# Side-chain replacements in a minibinder for catechol 2,3-dioxygenase

Our target is catechol 2,3-dioxygenase.

Target sequence: MNLNQVTISVKNVEKSIEFYQKLGLNLIVKSLPDYARFECIDGGDATFSLHRNEEANNGTWIYFEVDNVDIKINELLENDFIIDELPEDKPWLWREARLKDLDNNIIIIYNAGENRKSPPWRI

Starting binder sequence: SEKEKEKAFLYYANIALDFLKLLDIELYELMKENVYKFKDKEVKLKLLQMFNKGVVRAREFYEEGEISYEEYLEMKRVIMEAKEILKKIN

This is the structural model for those sequences.
Amino acid sequence: MNLNQVTISVKNVEKSIEFYQKLGLNLIVKSLPDYARFECIDGGDATFSLHRNEEANNGTWIYFEVDNVDIKINELLENDFIIDELPEDKPWLWREARLKDLDNNIIIIYNAGENRKSPPWRI
Amino acid sequence: SEKEKEKAFLYYANIALDFLKLLDIELYELMKENVYKFKDKEVKLKLLQMFNKGVVRAREFYEEGEISYEEYLEMKRVIMEAKEILKKIN
């Protein structure tokens, strides 16, 4: 099986479309007020969706891979994003930055290279 | 004019520095060293990152009960205004 689509809950799909388009996703499906789907321009075949939910409280973190975390974050800063954690090398050998969407869903912008699938402690 | 933008930037940036004394003394010291060098492209980028951290610190202070929501909004407004003006300076 292949994990290649994720849906998160948001309170306002239309406003969240604007957020995720500015973040860098390409909108491919819009069914307001309840649903939107994006493709990840640099993410191969992965898709990402928004579903309307008044209880938009998600415990799942969403990771978007980029080639250079520092360059991407600087672009977001220039587009008025607030970055909760600026780029940092993590003990698990990933470089990560963190922000939140309009509903406080945690978004991680990262690069990990070989360490995504083959860290030194891989079983 | 460009001079008016620079004066406006420094006005808001110095108020933001006063907020940082409360919010994050290490960030205050770093920004204080760099604020008058804002025409340098590399320093401009550093200042944008510092303003971002300032807003995050103000939000944390509000969430921890150290400042009111109104105080947080005023700090955010001033810091974001300094940031927006800085982006427009050549």

Every structure and binding outcome we discuss comes from computation, and none has been measured.

## 1. Val56→Leu + Lys87→Glu

We begin with Val56→Leu + Lys87→Glu, on the binder's third and fourth helices, and predicted binding is far weaker. In the starting design, our template, Val56 only grazes the target, while Lys87 hydrogen-bonds to the backbone of target Glu78 and forms a salt bridge with target Asp80. The mutant cannot be placed reliably. A glutamate facing those acidic residues would plausibly be repelled, though we cannot separate the two replacements. We keep the template.

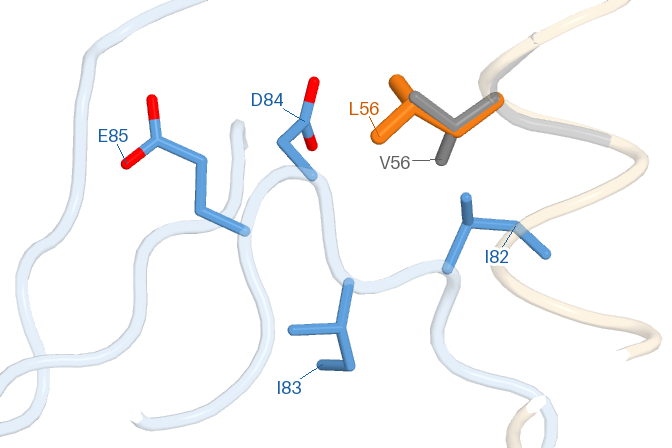
Val56→Leu overlaid on the template's pose, with the old side chain gray, the new one orange, and target Ile82, Ile83, Asp84 and Glu85 blue. Here and below, any dashes link polar atoms that lie close in one sampled model; a bond that most other predictions lack is treated as absent in the text.

## 2. Gln49→Tyr

Gln49→Tyr, on helix 3, leaves predicted binding essentially unchanged. The glutamine hydrogen-bonds to target Asn74 and rests against target Leu86. Tyrosine does both and adds packing against the target's Asn74 and Leu77. That extra contact brings no evident benefit, so the template stays.

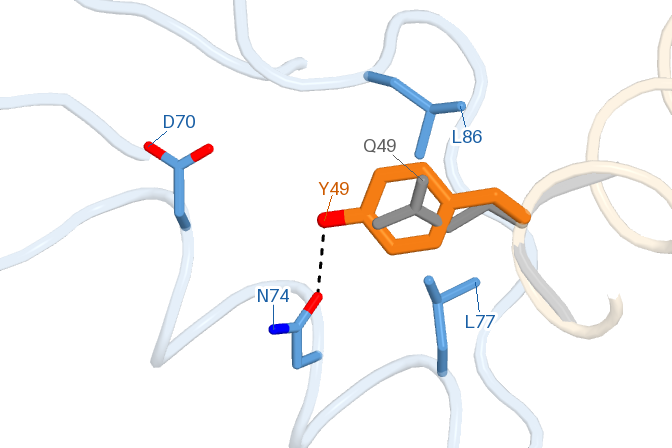
Gln49→Tyr beside target Asp70, Asn74, Leu77 and Leu86.

## 3. Gln49→Tyr + Val56→Gln

Now take Gln49→Tyr + Val56→Gln, a pair predicted to improve binding. The binder shifts. Position 49 gives up its hydrogen bond, and the ring lies against the target's hydrophobic Leu77, Ile83 and Leu86. Gln56 meets target Ile82 more fully than valine does. Binder Leu45 and Leu48 gain contact with target Leu77, while binder Asn52 loses its bond to the backbone of target Ile83.

Since the tyrosine alone is neutral, we can infer that Gln56 matters, by itself or in partnership with it. This mutant becomes the template.

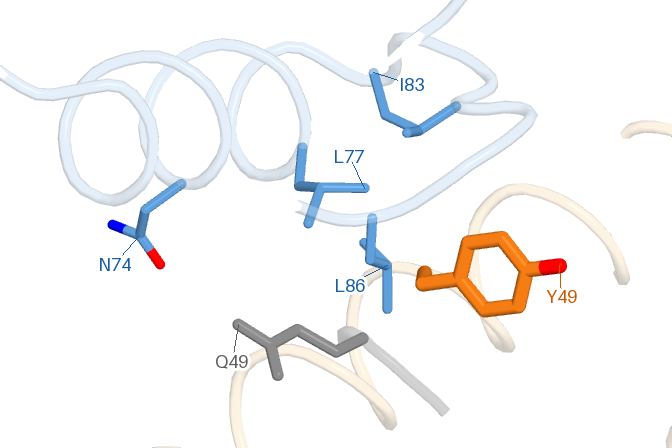
Gln49→Tyr with target Asn74, Leu77, Ile83 and Leu86.

## 4. Gln56→Tyr

With Gln56→Tyr, predicted binding is much weaker. Glutamine sits against Ile82 in a target loop, but with tyrosine no dependable complex emerges. Perhaps the rigid ring cannot fit where a slimmer side chain can. We retain Gln56.

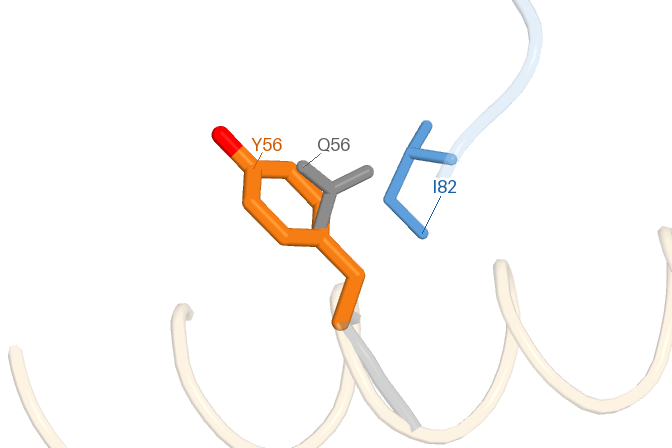
Gln56→Tyr superimposed on the template's pose, next to target Ile82.

## 5. Leu45→Trp + Lys87→Arg

Leu45→Trp + Lys87→Arg is predicted to impair binding. On helix 3, Leu45 touches target Leu77 and Leu86, whereas tryptophan lies against the polar target Asn74. Arg87 keeps lysine's hydrogen bond and gains salt bridges to target Glu78 and Asp80, but binder Leu48 and Lys83 both lose hold of target Leu77. The new charge pairs apparently fail to repay those losses, though either replacement could be responsible. We take neither forward.

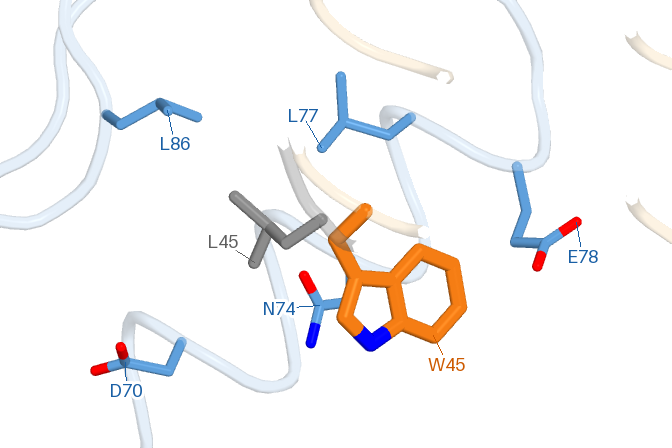
Leu45→Trp among target Asp70, Asn74, Leu77, Glu78 and Leu86.

## 6. Asn52→Thr

Next comes Asn52→Thr on helix 3, and predicted binding weakens sharply. Notice what asparagine does in the template: it hydrogen-bonds to the target backbone at Leu77 and Phe81 and nestles against target Asp80. Threonine is shorter and branched, so it probably cannot reproduce those bonds. The mutant has no convincing placement, and Asn52 stays.

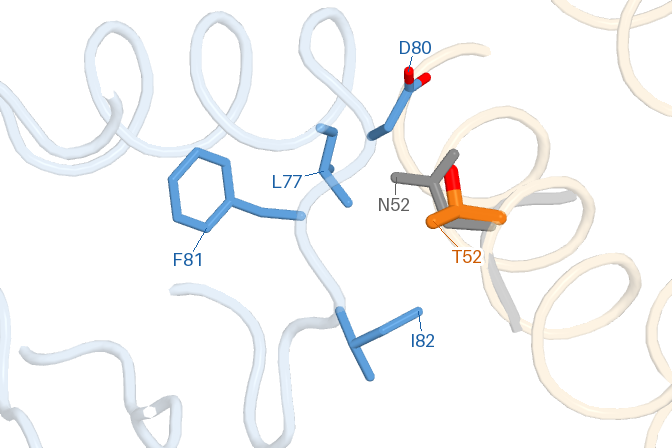
Asn52→Thr set on the template's pose, with target Leu77, Asp80, Phe81 and Ile82.

## 7. Lys53→Ala

One residue along, Lys53→Ala is predicted to impair binding severely. Lysine only brushes target Ile82, so its contacts do not explain why the mutant finds no reliable orientation. Its positive charge may help near this acidic stretch of the target, but that is conjecture. The template is unchanged.

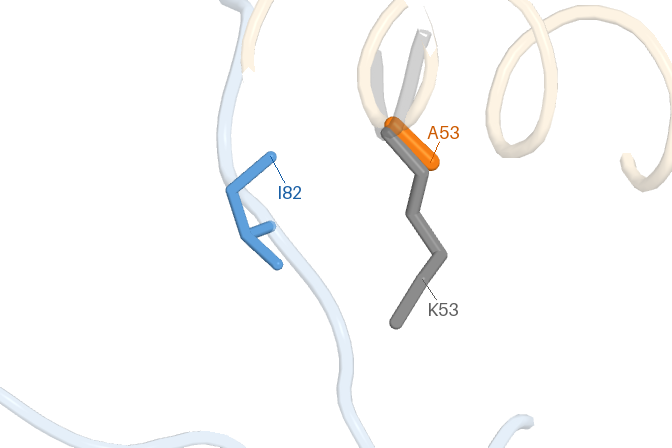
Lys53→Ala overlaid on the template's pose near target Ile82.

## 8. Met50→Ile + Lys53→Arg

For Met50→Ile + Lys53→Arg, both on helix 3, predicted binding is stronger. Neither side chain at position 50 touches the target consistently. Arginine, however, turns lysine's glancing contact with target Ile82 into real packing and forms a salt bridge with target Asp84. Its longer reach is an attractive explanation, although Ile50 may contribute indirectly. Both replacements enter the template.

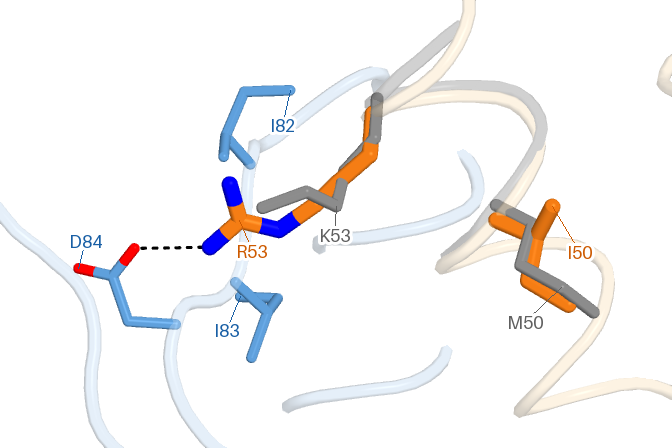
Met50→Ile + Lys53→Arg with target Ile82, Ile83 and Asp84.

## 9. Asn52→Asp

Asn52→Asp makes predicted binding far weaker, leaving no trustworthy complex to inspect. Aspartate has nearly the shape of asparagine, but its side chain cannot donate hydrogen bonds to the backbone of target Leu77 and Phe81. It would also put a negative charge beside target Asp80. Either effect could account for the result, and we keep asparagine.

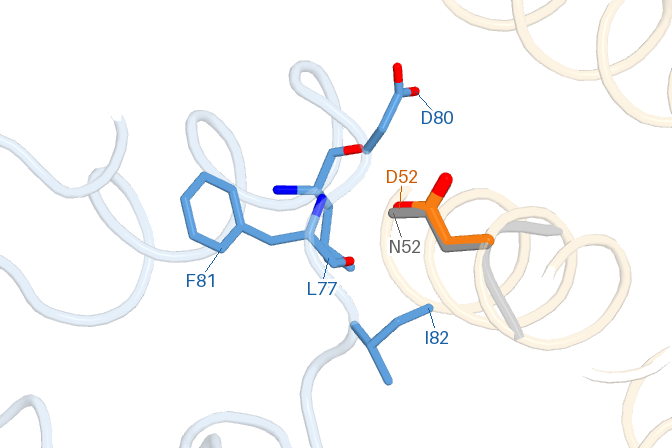
Asn52→Asp superimposed on the template's pose beside target Leu77, Asp80, Phe81 and Ile82.

## 10. Ile85→Ala

Over on helix 4, Ile85→Ala is predicted to improve binding. Neither residue makes lasting contact with the target, so the interface offers no direct explanation. Alanine favors helices and might alter how the binder itself packs. We carry Ala85 into the template.

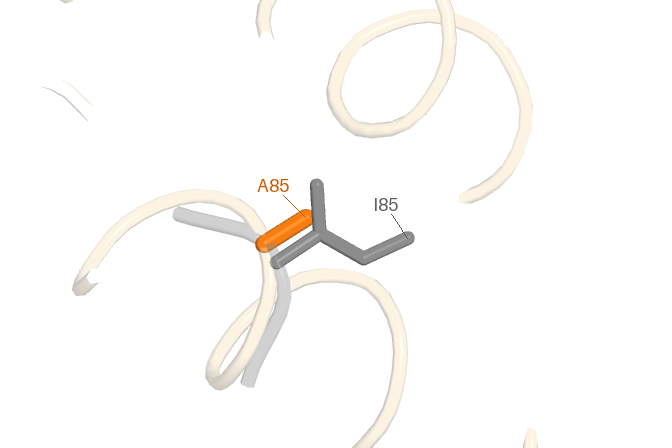
Ile85→Ala, with no target residue near enough to be drawn.

## 11. Leu45→Arg + Asn52→Glu

Predicted binding is much weaker with Leu45→Arg + Asn52→Glu. In the current template, Leu45 lies among the target's Ile73, Asn74, Leu77, Leu86 and Pro87, a largely nonpolar setting for a charged arginine. Glutamate, meanwhile, lacks the amide with which Asn52 bonds to the target backbone. The mutant's position is uncertain and both replacements are suspects, so we drop them.

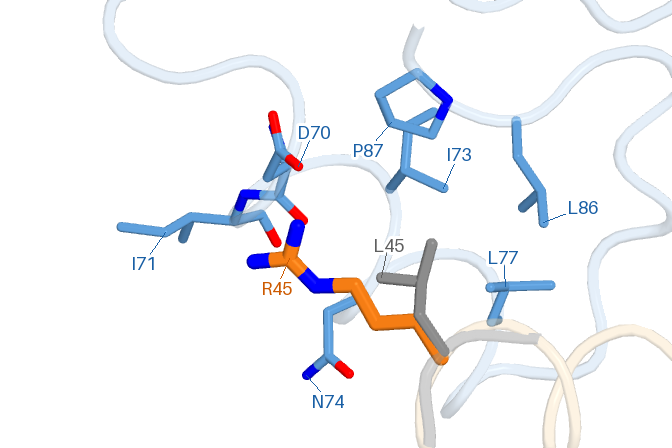
Leu45→Arg set on the template's pose among target residues including Ile73, Asn74, Leu77, Leu86 and Pro87.

## 12. Asn52→Phe + Lys83→Val

Consider Asn52→Phe + Lys83→Val, which is predicted to impair binding greatly. From helix 4, Lys83 hydrogen-bonds to the backbone of target Leu77, leans on target Glu78 and pairs with target Asp80. Valine offers neither that reach nor that charge, and phenylalanine cannot supply Asn52's hydrogen bonds. Losing so much polar chemistry may be why no clear binding mode appears. The template stands.

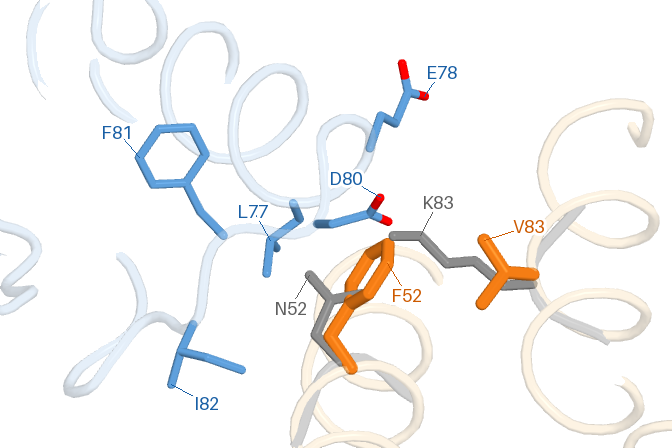
Asn52→Phe + Lys83→Val overlaid on the template's pose, with target Leu77, Glu78, Asp80, Phe81 and Ile82.

## 13. Leu48→Ser

Back on helix 3, Leu48→Ser gives far weaker predicted binding. Leucine rests against target Leu77, one hydrophobic side chain covering another. A small, polar serine would probably leave that surface uncovered, and the mutant cannot be positioned with confidence. We keep Leu48.

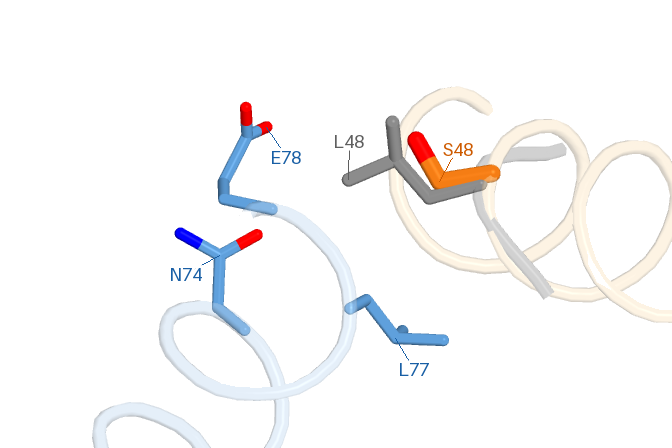
Leu48→Ser near target Asn74, Leu77 and Glu78.

## 14. Arg53→Tyr + Lys83→Arg

With Arg53→Tyr + Lys83→Arg, predicted binding is far weaker, and no credible complex results. Arg53 lies along target Ile82, hydrogen-bonds to the backbone of target Ile83 and pairs with target Asp84. Neutral tyrosine cannot make that salt bridge. Arg83 preserves its charge, but its broader tip may fit poorly where lysine meets target Leu77 and Asp80. We cannot apportion the loss, and neither replacement is kept.

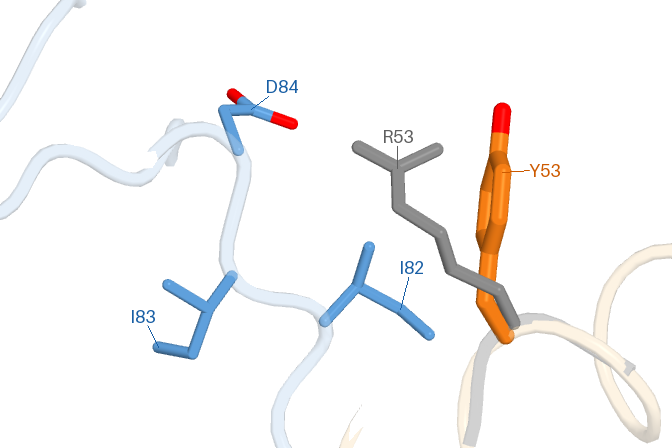
Arg53→Tyr superimposed on the template's pose beside target Ile82, Ile83 and Asp84.

## 15. Arg53→Lys + Lys87→Arg

The exchange Arg53→Lys + Lys87→Arg is predicted to impair binding. Lys53 still touches target Ile82 but lacks arginine's hydrogen bond and salt bridge, while position 87 contacts target Glu78 either way. That points toward position 53, although Arg87 is never tested alone. Net charge is unchanged, so where the charge reaches seems to matter. We stay with the template.

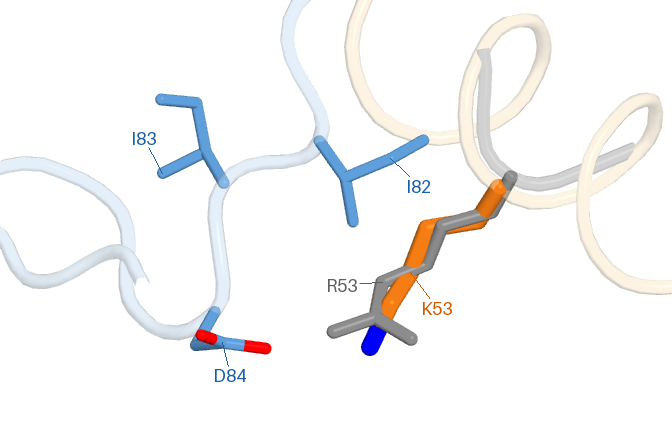
Arg53→Lys with target Ile82, Ile83 and Asp84.

## 16. Leu45→Met

Leu45→Met yields stronger predicted binding. Methionine keeps leucine's contacts with the target's Asn74, Leu86 and Pro87, gives up Ile73 and Leu77, and reaches Asp70. Its flexible, unbranched chain may follow this partly polar surface more comfortably. Met45 joins the template.

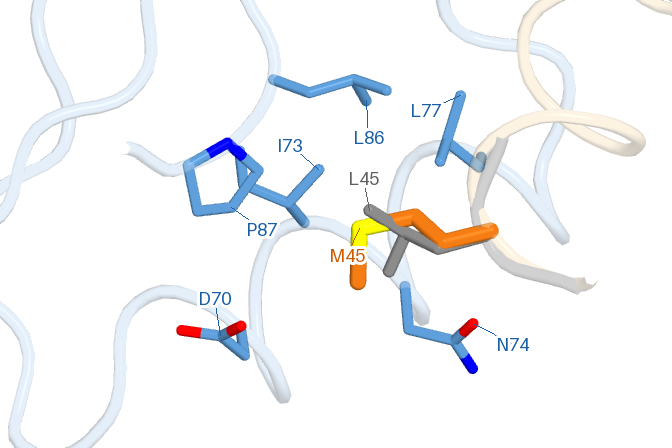
Leu45→Met among target Asp70, Ile73, Asn74, Leu77, Leu86 and Pro87.

## 17. Met45→Phe

At the same position, Met45→Phe is predicted to impair binding severely. The ring touches the target's Asn74 and Glu78, abandoning Asp70, Leu86 and Pro87. Binder Lys83 loses its hydrogen bond to target Leu77, and binder Glu84 approaches the like-charged target Asp80. As with tryptophan, a rigid ring here may disturb the neighboring contacts. We retain methionine.

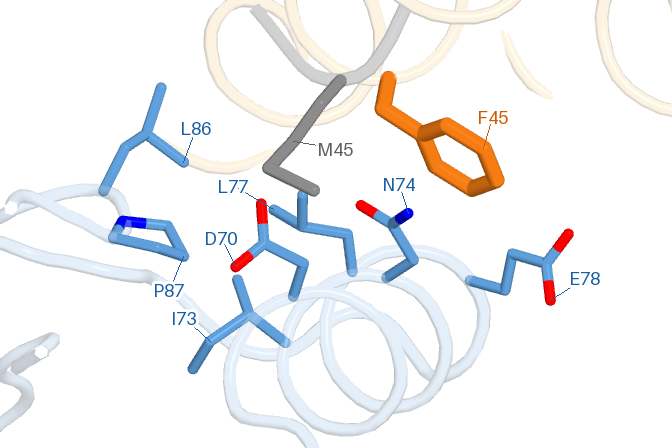
Met45→Phe with target Asp70, Ile73, Asn74, Leu77, Glu78, Leu86 and Pro87.

## What this target wants from a binder

The best of the series is mutant 16, whose predicted binding is far stronger than the starting design's and whose interface is modelled with confidence. It carries Leu45→Met + Gln49→Tyr + Met50→Ile + Lys53→Arg + Val56→Gln + Ile85→Ala.

Its sequence: SEKEKEKAFLYYANIALDFLKLLDIELYELMKENVYKFKDKEVKMKLLYIFNRGVQRAREFYEEGEISYEEYLEMKRVIMEAKEALKKIN

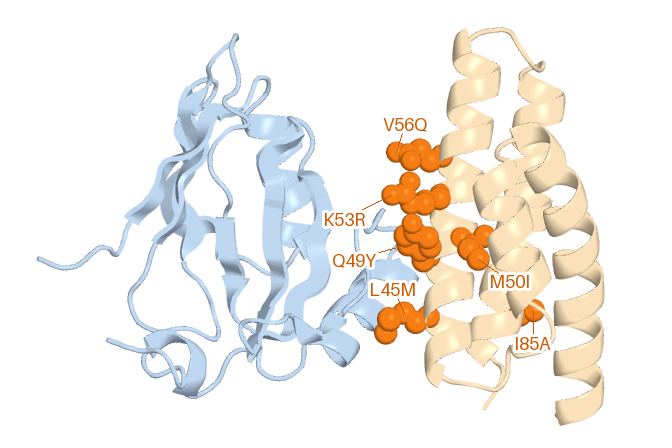
The whole final complex, with the target pale blue, the binder pale orange and the side chains that differ from the start as orange spheres.

So what should you take away? The predictions favor a helix 3 that covers the target's hydrophobic side chains: flexible Met45 against Leu86 and Pro87, Leu48 against Leu77, Tyr49 against Ile83 and Leu86, and slender Gln56 against Ile82.

They also favor well-placed polar groups. Binder Asn52 offers an amide to the target backbone, and every mutant lacking it fares far worse. Positive charges face the target's acidic residues, with Arg53 meeting Asp84 and, from helix 4, Lys83 meeting Asp80 and Lys87 resting on Glu78. Away from the interface, binder Ala85 is preferred for reasons the contacts do not reveal.

On the binder, the predictions argue against aromatic rings at 45 and 56, a small polar residue at 48, trimming 53 to alanine, and replacing Asn52. Less certainly, because the evidence comes from paired replacements, they also discourage a charge at 45 and giving up the lysines at 83 and 87.